The surface this nanobody covers combines an exposed, largely hydrophobic helix with neighbouring loops, one bearing a phenylalanine and another leading into a pair of aspartates. It belongs to the target, a cytosolic fatty-acid binding protein domain-containing protein from Archelosauria, and the sequence shown may be just one domain of it.

Target sequence: MVDAFVGTWKLVDTNNFDEYMKALGVGFATRQVAGFTKPTTIIELDGDKVTVKTQSTFKNTEITFKLGEEFDETTADDRHVKSLVTLDGGKLIHVQKWEGKETSLVRELKDGKLVLTLTMGNVVSTRTYEKAT

Starting nanobody (VHH): QWQLVESGGGLVQAGGSLRLSCTASGFIYRIYLTAWYRQTAGNEREWVAFIFSNGVTIYAKSVKGRFTISRDNAKNTVYLQMNSLKPEDTAVYYCATIAKLDPYLPIEDYWGQGTPVTVSS

Backbone model:
């Protein structure tokens, strides 16, 4: 099931991402740079360990986790969060919690594309990735 | 503390050139990129150019081919070479750095005070 997410994925579409970053408290210039950036997301599986890498000209991040096990994460915007990733209904659901706040990053496959849904409060953003050739 | 100082602004006739400088001083853990922005009265700051830590540059459509952003690491200075200036380039130009002051503090935007540029027709 997680195997279907494995691969190298390039950003091809984005919606409402500036409002999502604003809800996280990201500064104006940083939001503009992030909005111009088309990251590559690399998802790998090694046994029961999942690795998600995000690579761009702006910033690179990498996390390694097991499904259902909480872990510490430093996010691209440098929040220090407790993260939990689960697989439910074919969706890879990543919840980040910090300072009494919560955001979710939900990945699902639609028509061979990886759709990332980002939710913070009432703000919802979608970012769509295609498999790299 | 980390400080950015812009210089090089002034009055120039249309078609002329100016070179803006953004000189950084103080201690910082990591710089991700430096940007030039500009702002006219009553408007939001408008992006002009970025230079990333790896040297990649990106320009706004309105300035591409006329402006060049560059960096001199030995002088901790980022330049904006502005050629073929137009009256619509009149603005206050700001240098911004996206950086981490400390490995345990969040990424932040750091801004200079601005340098005014006036392009007369």
């Amino acid at each position: 099931m997680v195997d279907a997410f494995v691969g190298t994925w390039k950003l091809v579409d984005t919606n409402n991402f500036d409002e999502y970053m604003k809800a996280l408290g990201v500064g104006f210039a940083t939001r503009q740079v992030a909005g111009f950036t088309k990251p590559t997301t690399i998802i790998e599986l090694d046994g029961d360990k999942v690795t998600v890498k995000t690579q761009s000209t702006f910033k690179n991040t990498e996390i390694t986790f097991k499904l259902g096990e909480e872990f510490d994460e430093t996010t691209a915007d440098d929040r220090h969060v407790k993260s939990l990733v689960t697989l439910d209904g074919g969706k890879l659901i990543h919840v980040q919690k910090w300072e009494g706040k919560e955001t979710s990053l939900v990945r699902e496959l639609k028509d061979g594309k990886l759709v990332l849904t980002l939710t913070m409060g009432n703000v919802v953003s979608t970012r769509t990735y295609e498999k790299a050739t | 503390q980390w400080q950015l100082v812009e210089s090089g602004g002034g009055l120039v006739q249309a078609g002329g050139s100016l070179r803006l400088s953004c000189t950084a001083s103080g201690f910082i853990y990591r710089i991700y990129l430096t940007a030039w922005y500009r702002q006219t009265a009553g408007n939001e700051r408008e992006w002009v150019a970025f230079i990333f830590s790896n040297g990649v540059t990106i320009y706004a459509k309105s300035v591409k081919g006329r402006f060049t952003i560059s960096r001199d690491n030995a002088k901790n200075t980022v330049y904006l070479q502005m050629n073929s200036l137009k009256p619509e380039d009149t603005a206050v130009y700001y240098c911004a750095t996206i950086a981490k002051l400390d490995p345990y503090l969040p990424i932040e935007d750091y801004w200079g005070q601005g340098t005014p540029v006036t392009v007369s027709s």

Residues are numbered sequentially along each chain, not by an antibody scheme. All structures and binding effects here are computed, and it would take experiments to confirm them.

In the starting model, the binder's framework residues Y37, W47 and W111 lie against the target helix, covering F28, A29, Q32 and F36. The binding loops, or CDRs, gather Y32, L33, F50, F52 and I98 around target V33 and F58. From CDR3, D109 hydrogen bonds to the start of the helix, while K100 forms a salt bridge with target D78. Each round modifies the best design so far, called the reference, and is judged against it.

Round 1. What happens when P106R replaces a CDR3 proline with arginine?

Result: Predicted binding is improved, and P106R enters the reference. The proline only grazes target D78. Arginine rests against that residue, forms a salt bridge with target D77 and hydrogen bonds to the backbones of target L24 and D77. These gains appear to outweigh the cost of bringing its positive charge near target R79. Elsewhere, binder V56 picks up a contact with target T57.

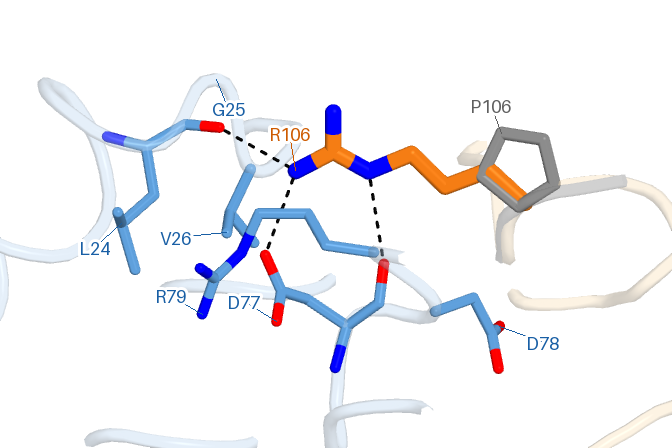
P106R, with the old side chain in gray, the new one in orange, and target residues including L24, D77, D78 and R79 in blue. In every panel, a dashed line is a polar contact in that particular model; the text counts only contacts that most of the models share.

Round 2. How does another CDR3 arginine, Y104R, fare?

Result: Predicted binding is essentially unchanged, so the reference stays. Tyrosine and arginine alike only brush target H80, and the added charge finds no partner.

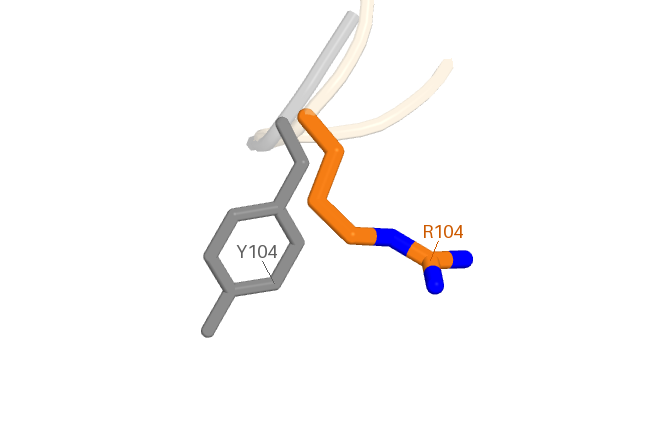
Y104R, with no target residue near enough to be drawn.

Round 3. What does L105N do by turning a CDR3 leucine into a polar asparagine?

Result: The prediction comes out about level, and the substitution is not kept. Either side chain makes only glancing contact with target D78, so there seems to be little packing to lose.

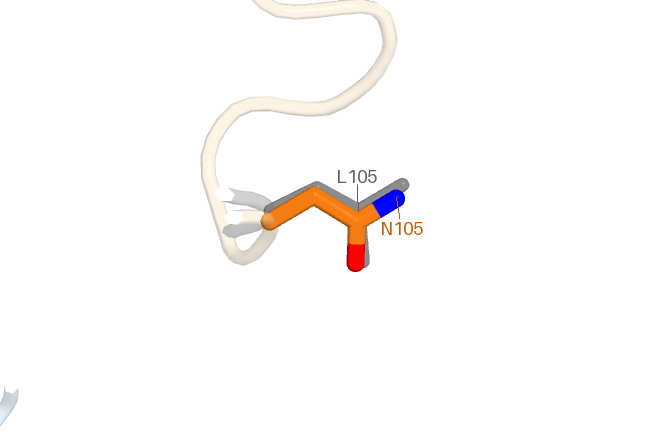
L105N, with no target residue within drawing range.

Round 4. What if Y104R, L105S and I107M are made together in CDR3?

Result: The combination comes out ahead in the prediction, and all three substitutions are carried forward. Binder positions 104 and 105 remain at the fringes of target H80 and D78, respectively. At 107, methionine keeps the isoleucine's contact with target F58 and its backbone hydrogen bond to target D78, but gives up packing against D77 and D78.

These contacts do not explain the gain. A flexible methionine may fit more comfortably than a branched isoleucine, but I107M is not tested alone and cannot take the credit.

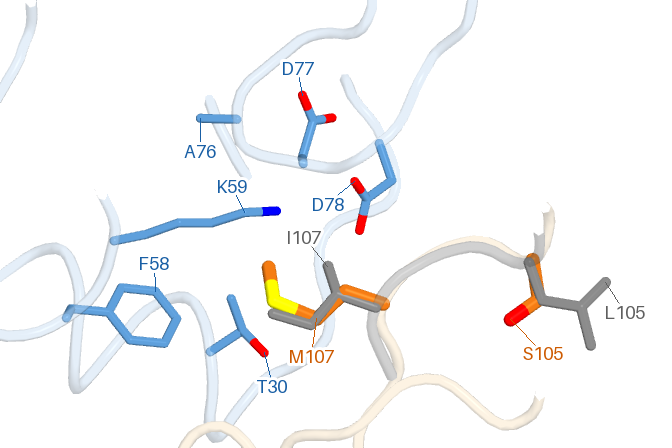
I107M and L105S, shown with target residues including F58, D77 and D78.

Round 5. How does the design respond to N54H in CDR2, joined by A96F and I98V in CDR3?

Result: Predicted binding is sharply reduced, and the reference stands. The variant cannot be placed reliably on the target, so its contacts are unknown. In the reference, N54 skims target T57, A96 has no steady target contact, and I98 nestles among target A29, T30, V33 and F58. Valine might underfill that hydrophobic space, or phenylalanine at 96 might crowd the binder's own structure, but the three effects cannot be separated.

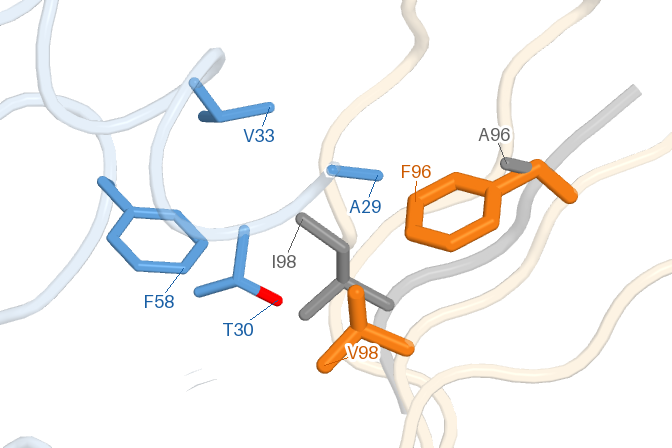
I98V and A96F, shown with target A29, T30, V33 and F58.

Round 6. What comes of R106I, which puts a hydrophobic side chain at this CDR3 position?

Result: It is expected to hurt binding badly, so arginine stays. Isoleucine still lies against target D78, but it loses the salt bridge to D77, the hydrogen bonds to the L24 and D77 backbones, and the packing against R79. Removing the like-charge pairing with target R79 apparently does little to compensate.

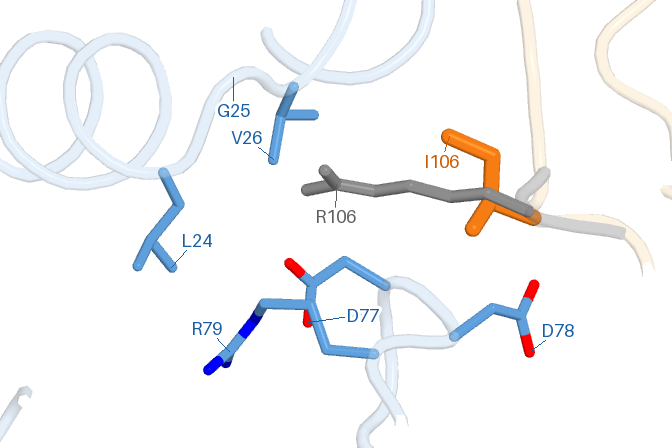
R106I among target residues including L24, D77, D78 and R79.

Round 7. And what about R106P, which restores the original proline in the altered loop?

Result: The variant comes out behind in the prediction and is set aside. The arginine's polar network gives way to a faint touch on target D78. Together with rounds 1 and 6, this suggests that the site rewards reach, positive charge and hydrogen bond donors. The contacts do not show why proline costs less than isoleucine.

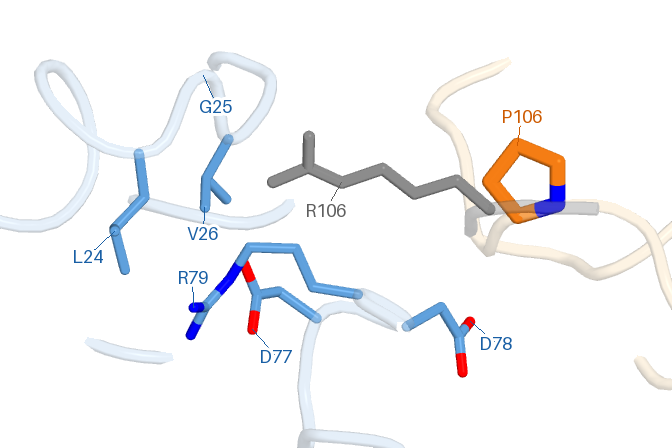
R106P, shown with target L24 to V26 and D77 to R79.

Round 8. What is the effect of A99G, which removes a methyl group from CDR3?

Result: It is expected to help, and A99G joins the reference. Neither alanine nor glycine makes steady contact with the target, and the new interactions appear elsewhere. Binder Y32 gains hydrogen bonds to target K59 and D78, and binder R104 gains a backbone hydrogen bond to target H80. Glycine takes less room and permits more backbone shapes, which may let the surrounding residues settle into better positions.

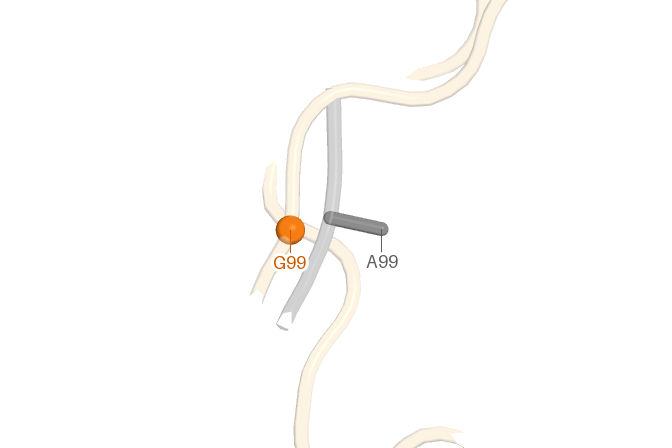
A99G, with no target residue close enough to appear.

Round 9. Where do Y32F in CDR1 and I98D and S105T in CDR3 leave the design?

Result: It falls far behind in the prediction, and none of the three is kept. No dependable model of the complex emerges, so any explanation rests on the reference. Phenylalanine lacks the hydroxyl that Y32 can offer target K59 and D78, and aspartate at 98 would push a charge into the hydrophobic patch around target V33 and F58. Either could be costly. S105 only skirts target D78 and H80, making it a less likely cause.

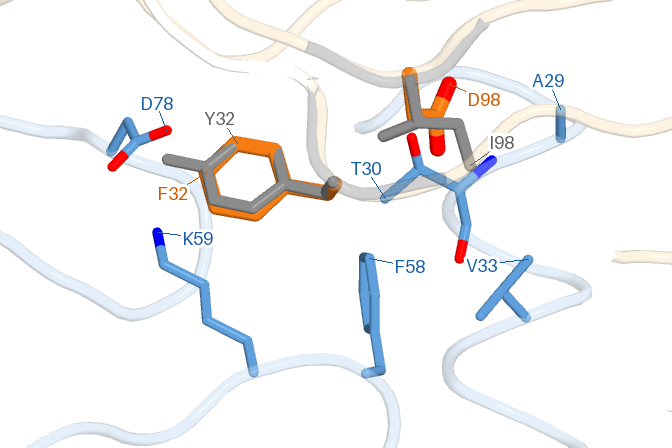
I98D and Y32F laid onto the earlier design's pose, with target residues including V33, F58, K59 and D78.

Round 10. What follows from combining L33W in CDR1 with R106K and M107E in CDR3?

Result: Predicted binding is greatly reduced, and the reference is retained. The variant's position on the target is too uncertain to read contacts from. In the reference, binder L33 meets target V33 and F58, while M107 now lies against target T30, F58, K59, D77 and D78.

Tryptophan may be too bulky at 33, and glutamate at 107 would bring negative charge near the two target aspartates. Lysine keeps the charge at 106 but has fewer ways to donate hydrogen bonds than arginine. Any of these could contribute.

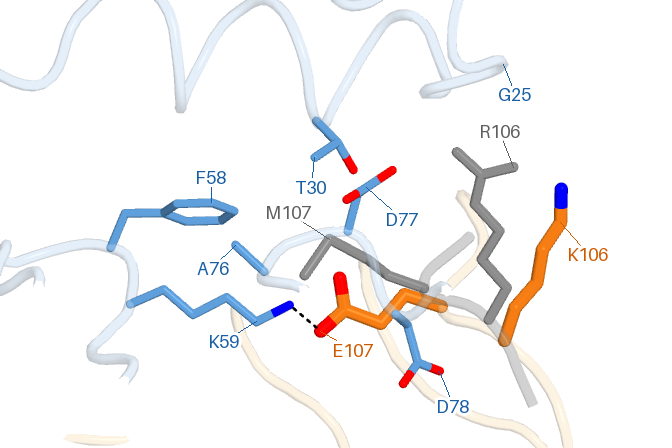
M107E and R106K, shown with target residues including F58, K59, D77 and D78.

Round 11. How do S53A, V56D and I58V, all in CDR2, play out?

Result: Predicted binding stays about the same, and the reference does not change. Binder positions 53 and 58 have no lasting contact with the target before or after. Aspartate at 56 sits against target T57 as valine does, suggesting that this edge of the interface accepts quite different chemistry.

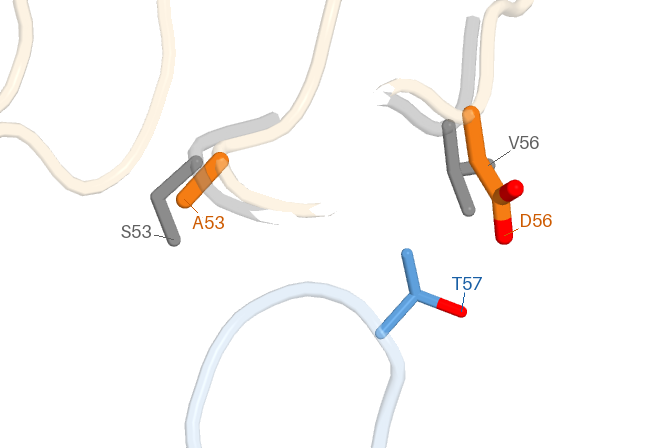
V56D and S53A, shown with target T57.

Round 12. What do I98W, S105K and D109H together make of CDR3?

Result: They are expected to hurt severely and are not adopted. In the reference, D109 hydrogen bonds to the backbone of target F28, A29 and T30, and to the T30 side chain. The first turn of a helix exposes backbone NH groups, which suit a negatively charged carboxylate. Histidine loses all of these bonds.

Tryptophan at 98 keeps much of the isoleucine's packing and hydrogen bonds to target T30, while lysine at 105 finds no steady partner. Binder W47 gains contact with target Q32, but binder Y32 loses its hydrogen bonds and V56 leaves target T57. The lost helix cap is a plausible cause, though this round does not isolate it.

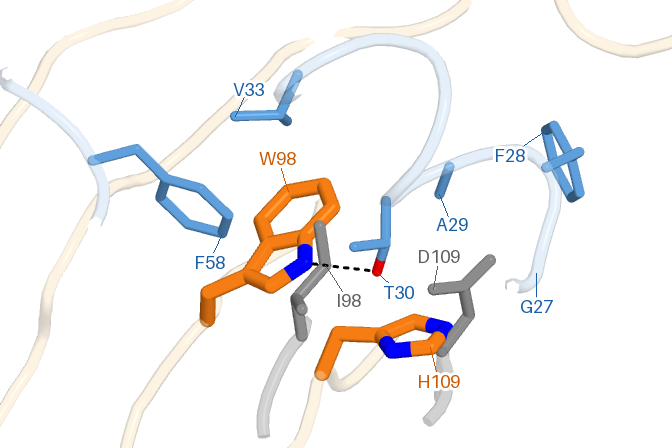
I98W and D109H, shown with target G27 to T30, V33 and F58.

Round 13. How does the CDR2 substitution V56D behave alone?

Result: The prediction shows no real change, and valine stays. Contact with target T57 thins to a light touch at no apparent cost, which implies that little depends on it.

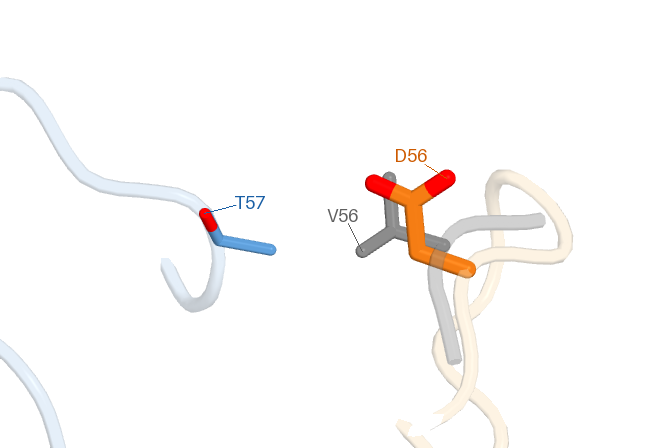
V56D beside target T57.

Round 14. What happens when D109L trades a CDR3 aspartate for the similarly shaped leucine?

Result: Predicted binding is steeply reduced, so aspartate remains. Leucine touches target A29, but its side chain cannot hydrogen bond to the start of the helix. Binder Y32 also loses its packing against target F58 and its bonds to K59 and D78. This single substitution isolates position 109 and suggests that the helix cap also helps hold other parts of the interface in place.

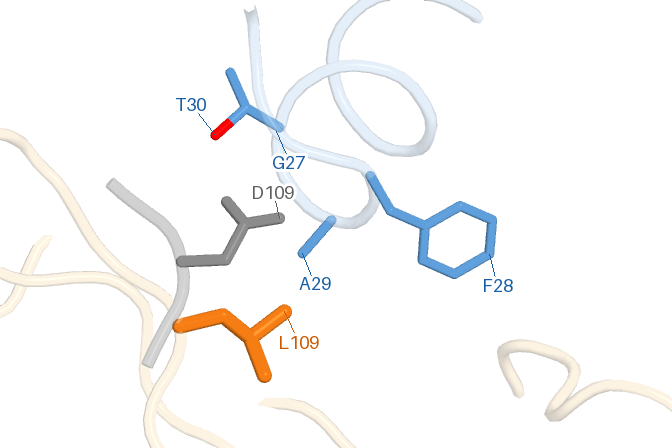
D109L beside target G27, F28, A29 and T30.

Round 15. What is the outcome of V56Y in CDR2 with K100R and D109H in CDR3?

Result: The variant comes out far behind in the prediction and is dropped. The binder shifts on the target. Histidine rests against target F28 and A29 without the aspartate's hydrogen bonds, arginine at 100 fails to keep the lysine's salt bridge to target D78, and tyrosine at 56 loses contact with target T57.

Binder I58 now reaches target F36, but binder Y32 loses its hydrogen bonds and L33 parts from target F58. The outcome fits a need for the helix cap, although the other substitutions may share the blame.

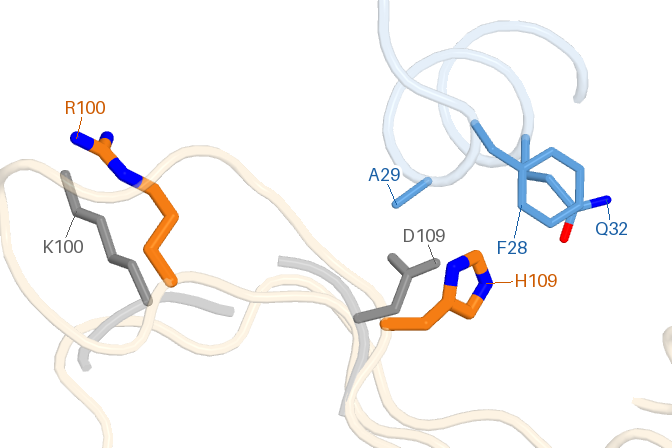
D109H and K100R, with the old binder laid onto the new pose beside target F28, A29 and Q32.

Round 16. What does I58V, a small trim in CDR2, do by itself?

Result: Predicted binding is about unchanged, and the reference holds. Neither side chain engages the target steadily, in agreement with round 11.

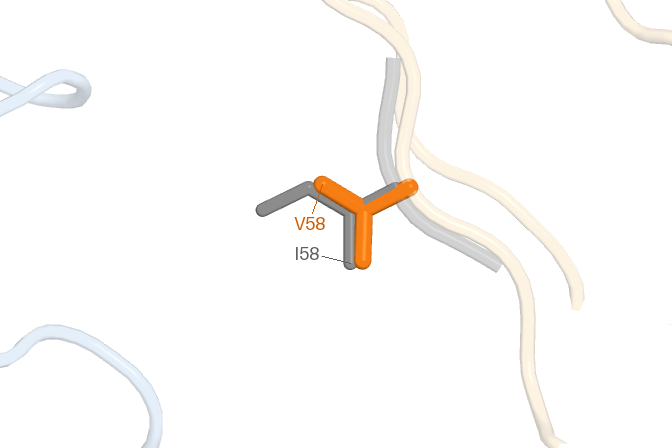
I58V, with no target residue near enough to show.

Round 17. How does F52L in CDR2 fare alongside S105L and D109E in CDR3?

Result: The set is expected to hurt a great deal and is not carried forward. Binder F52 spans target V33, T57 and F58, whereas leucine reaches only T57. Position 105 still just grazes target D78. Binder I98 loses target V33, V56 loses target T57, and Y32 loses its bond to target K59.

Glutamate at 109 preserves the hydrogen bonds to the helix, so the cap alone is not enough. The missing aromatic ring may loosen the hydrophobic centre, or the longer glutamate may displace the binder slightly, and this round cannot tell which.

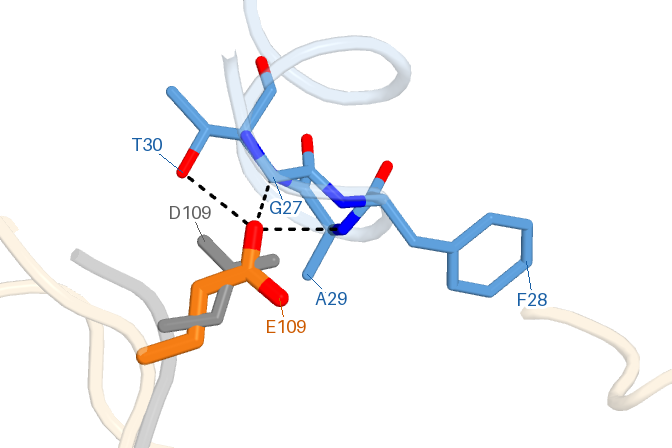
D109E beside target G27, F28, A29 and T30.

The best design overall is the reference set in round 8, carrying A99G, Y104R, L105S, P106R and I107M. Its predicted binding is much improved over the start, and its interface is modelled with confidence.

Final nanobody: QWQLVESGGGLVQAGGSLRLSCTASGFIYRIYLTAWYRQTAGNEREWVAFIFSNGVTIYAKSVKGRFTISRDNAKNTVYLQMNSLKPEDTAVYYCATIGKLDPRSRMEDYWGQGTPVTVSS

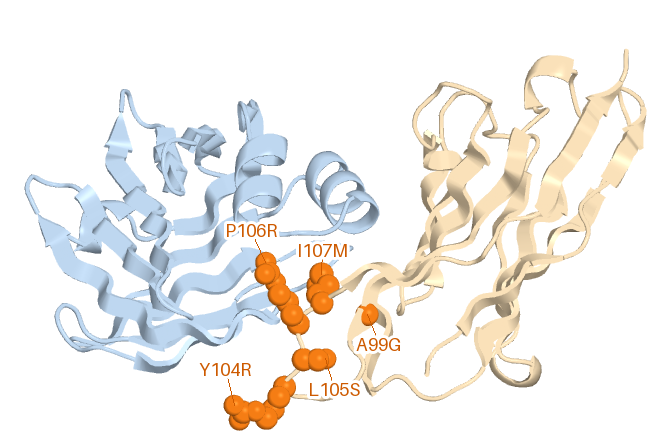
The whole final complex, with the target in pale blue, the binder in pale orange, and side chains that differ from the start as orange spheres.

Against this target, the predictions favor a hydrophobic centre flanked by well-placed polar groups. Binder L33, F50, F52, I98 and M107 supply aliphatic and aromatic surface around target V33 and F58, while framework Y37, W47 and W111, never varied here, cover the helix. Variants that resize or charge the central residues at 33, 52, 98 or 107 fall far behind, with I107M the exception, though all carry other substitutions too.

The clearest preferences are for aspartate at binder position 109, capping the target helix, and arginine at 106, reaching target D77 and the L24 backbone. Binder K100 pairs with target D78, and glycine at 99 appears to let Y32 bond to target K59 and D78. Binder positions 56, 58, 104 and 105 tolerate the single substitutions tried and look like the safest places to vary. The predictions argue against hydrophobic replacements at 106 or 109 and, more tentatively, against putting negative charge, extra bulk or gaps into the hydrophobic centre.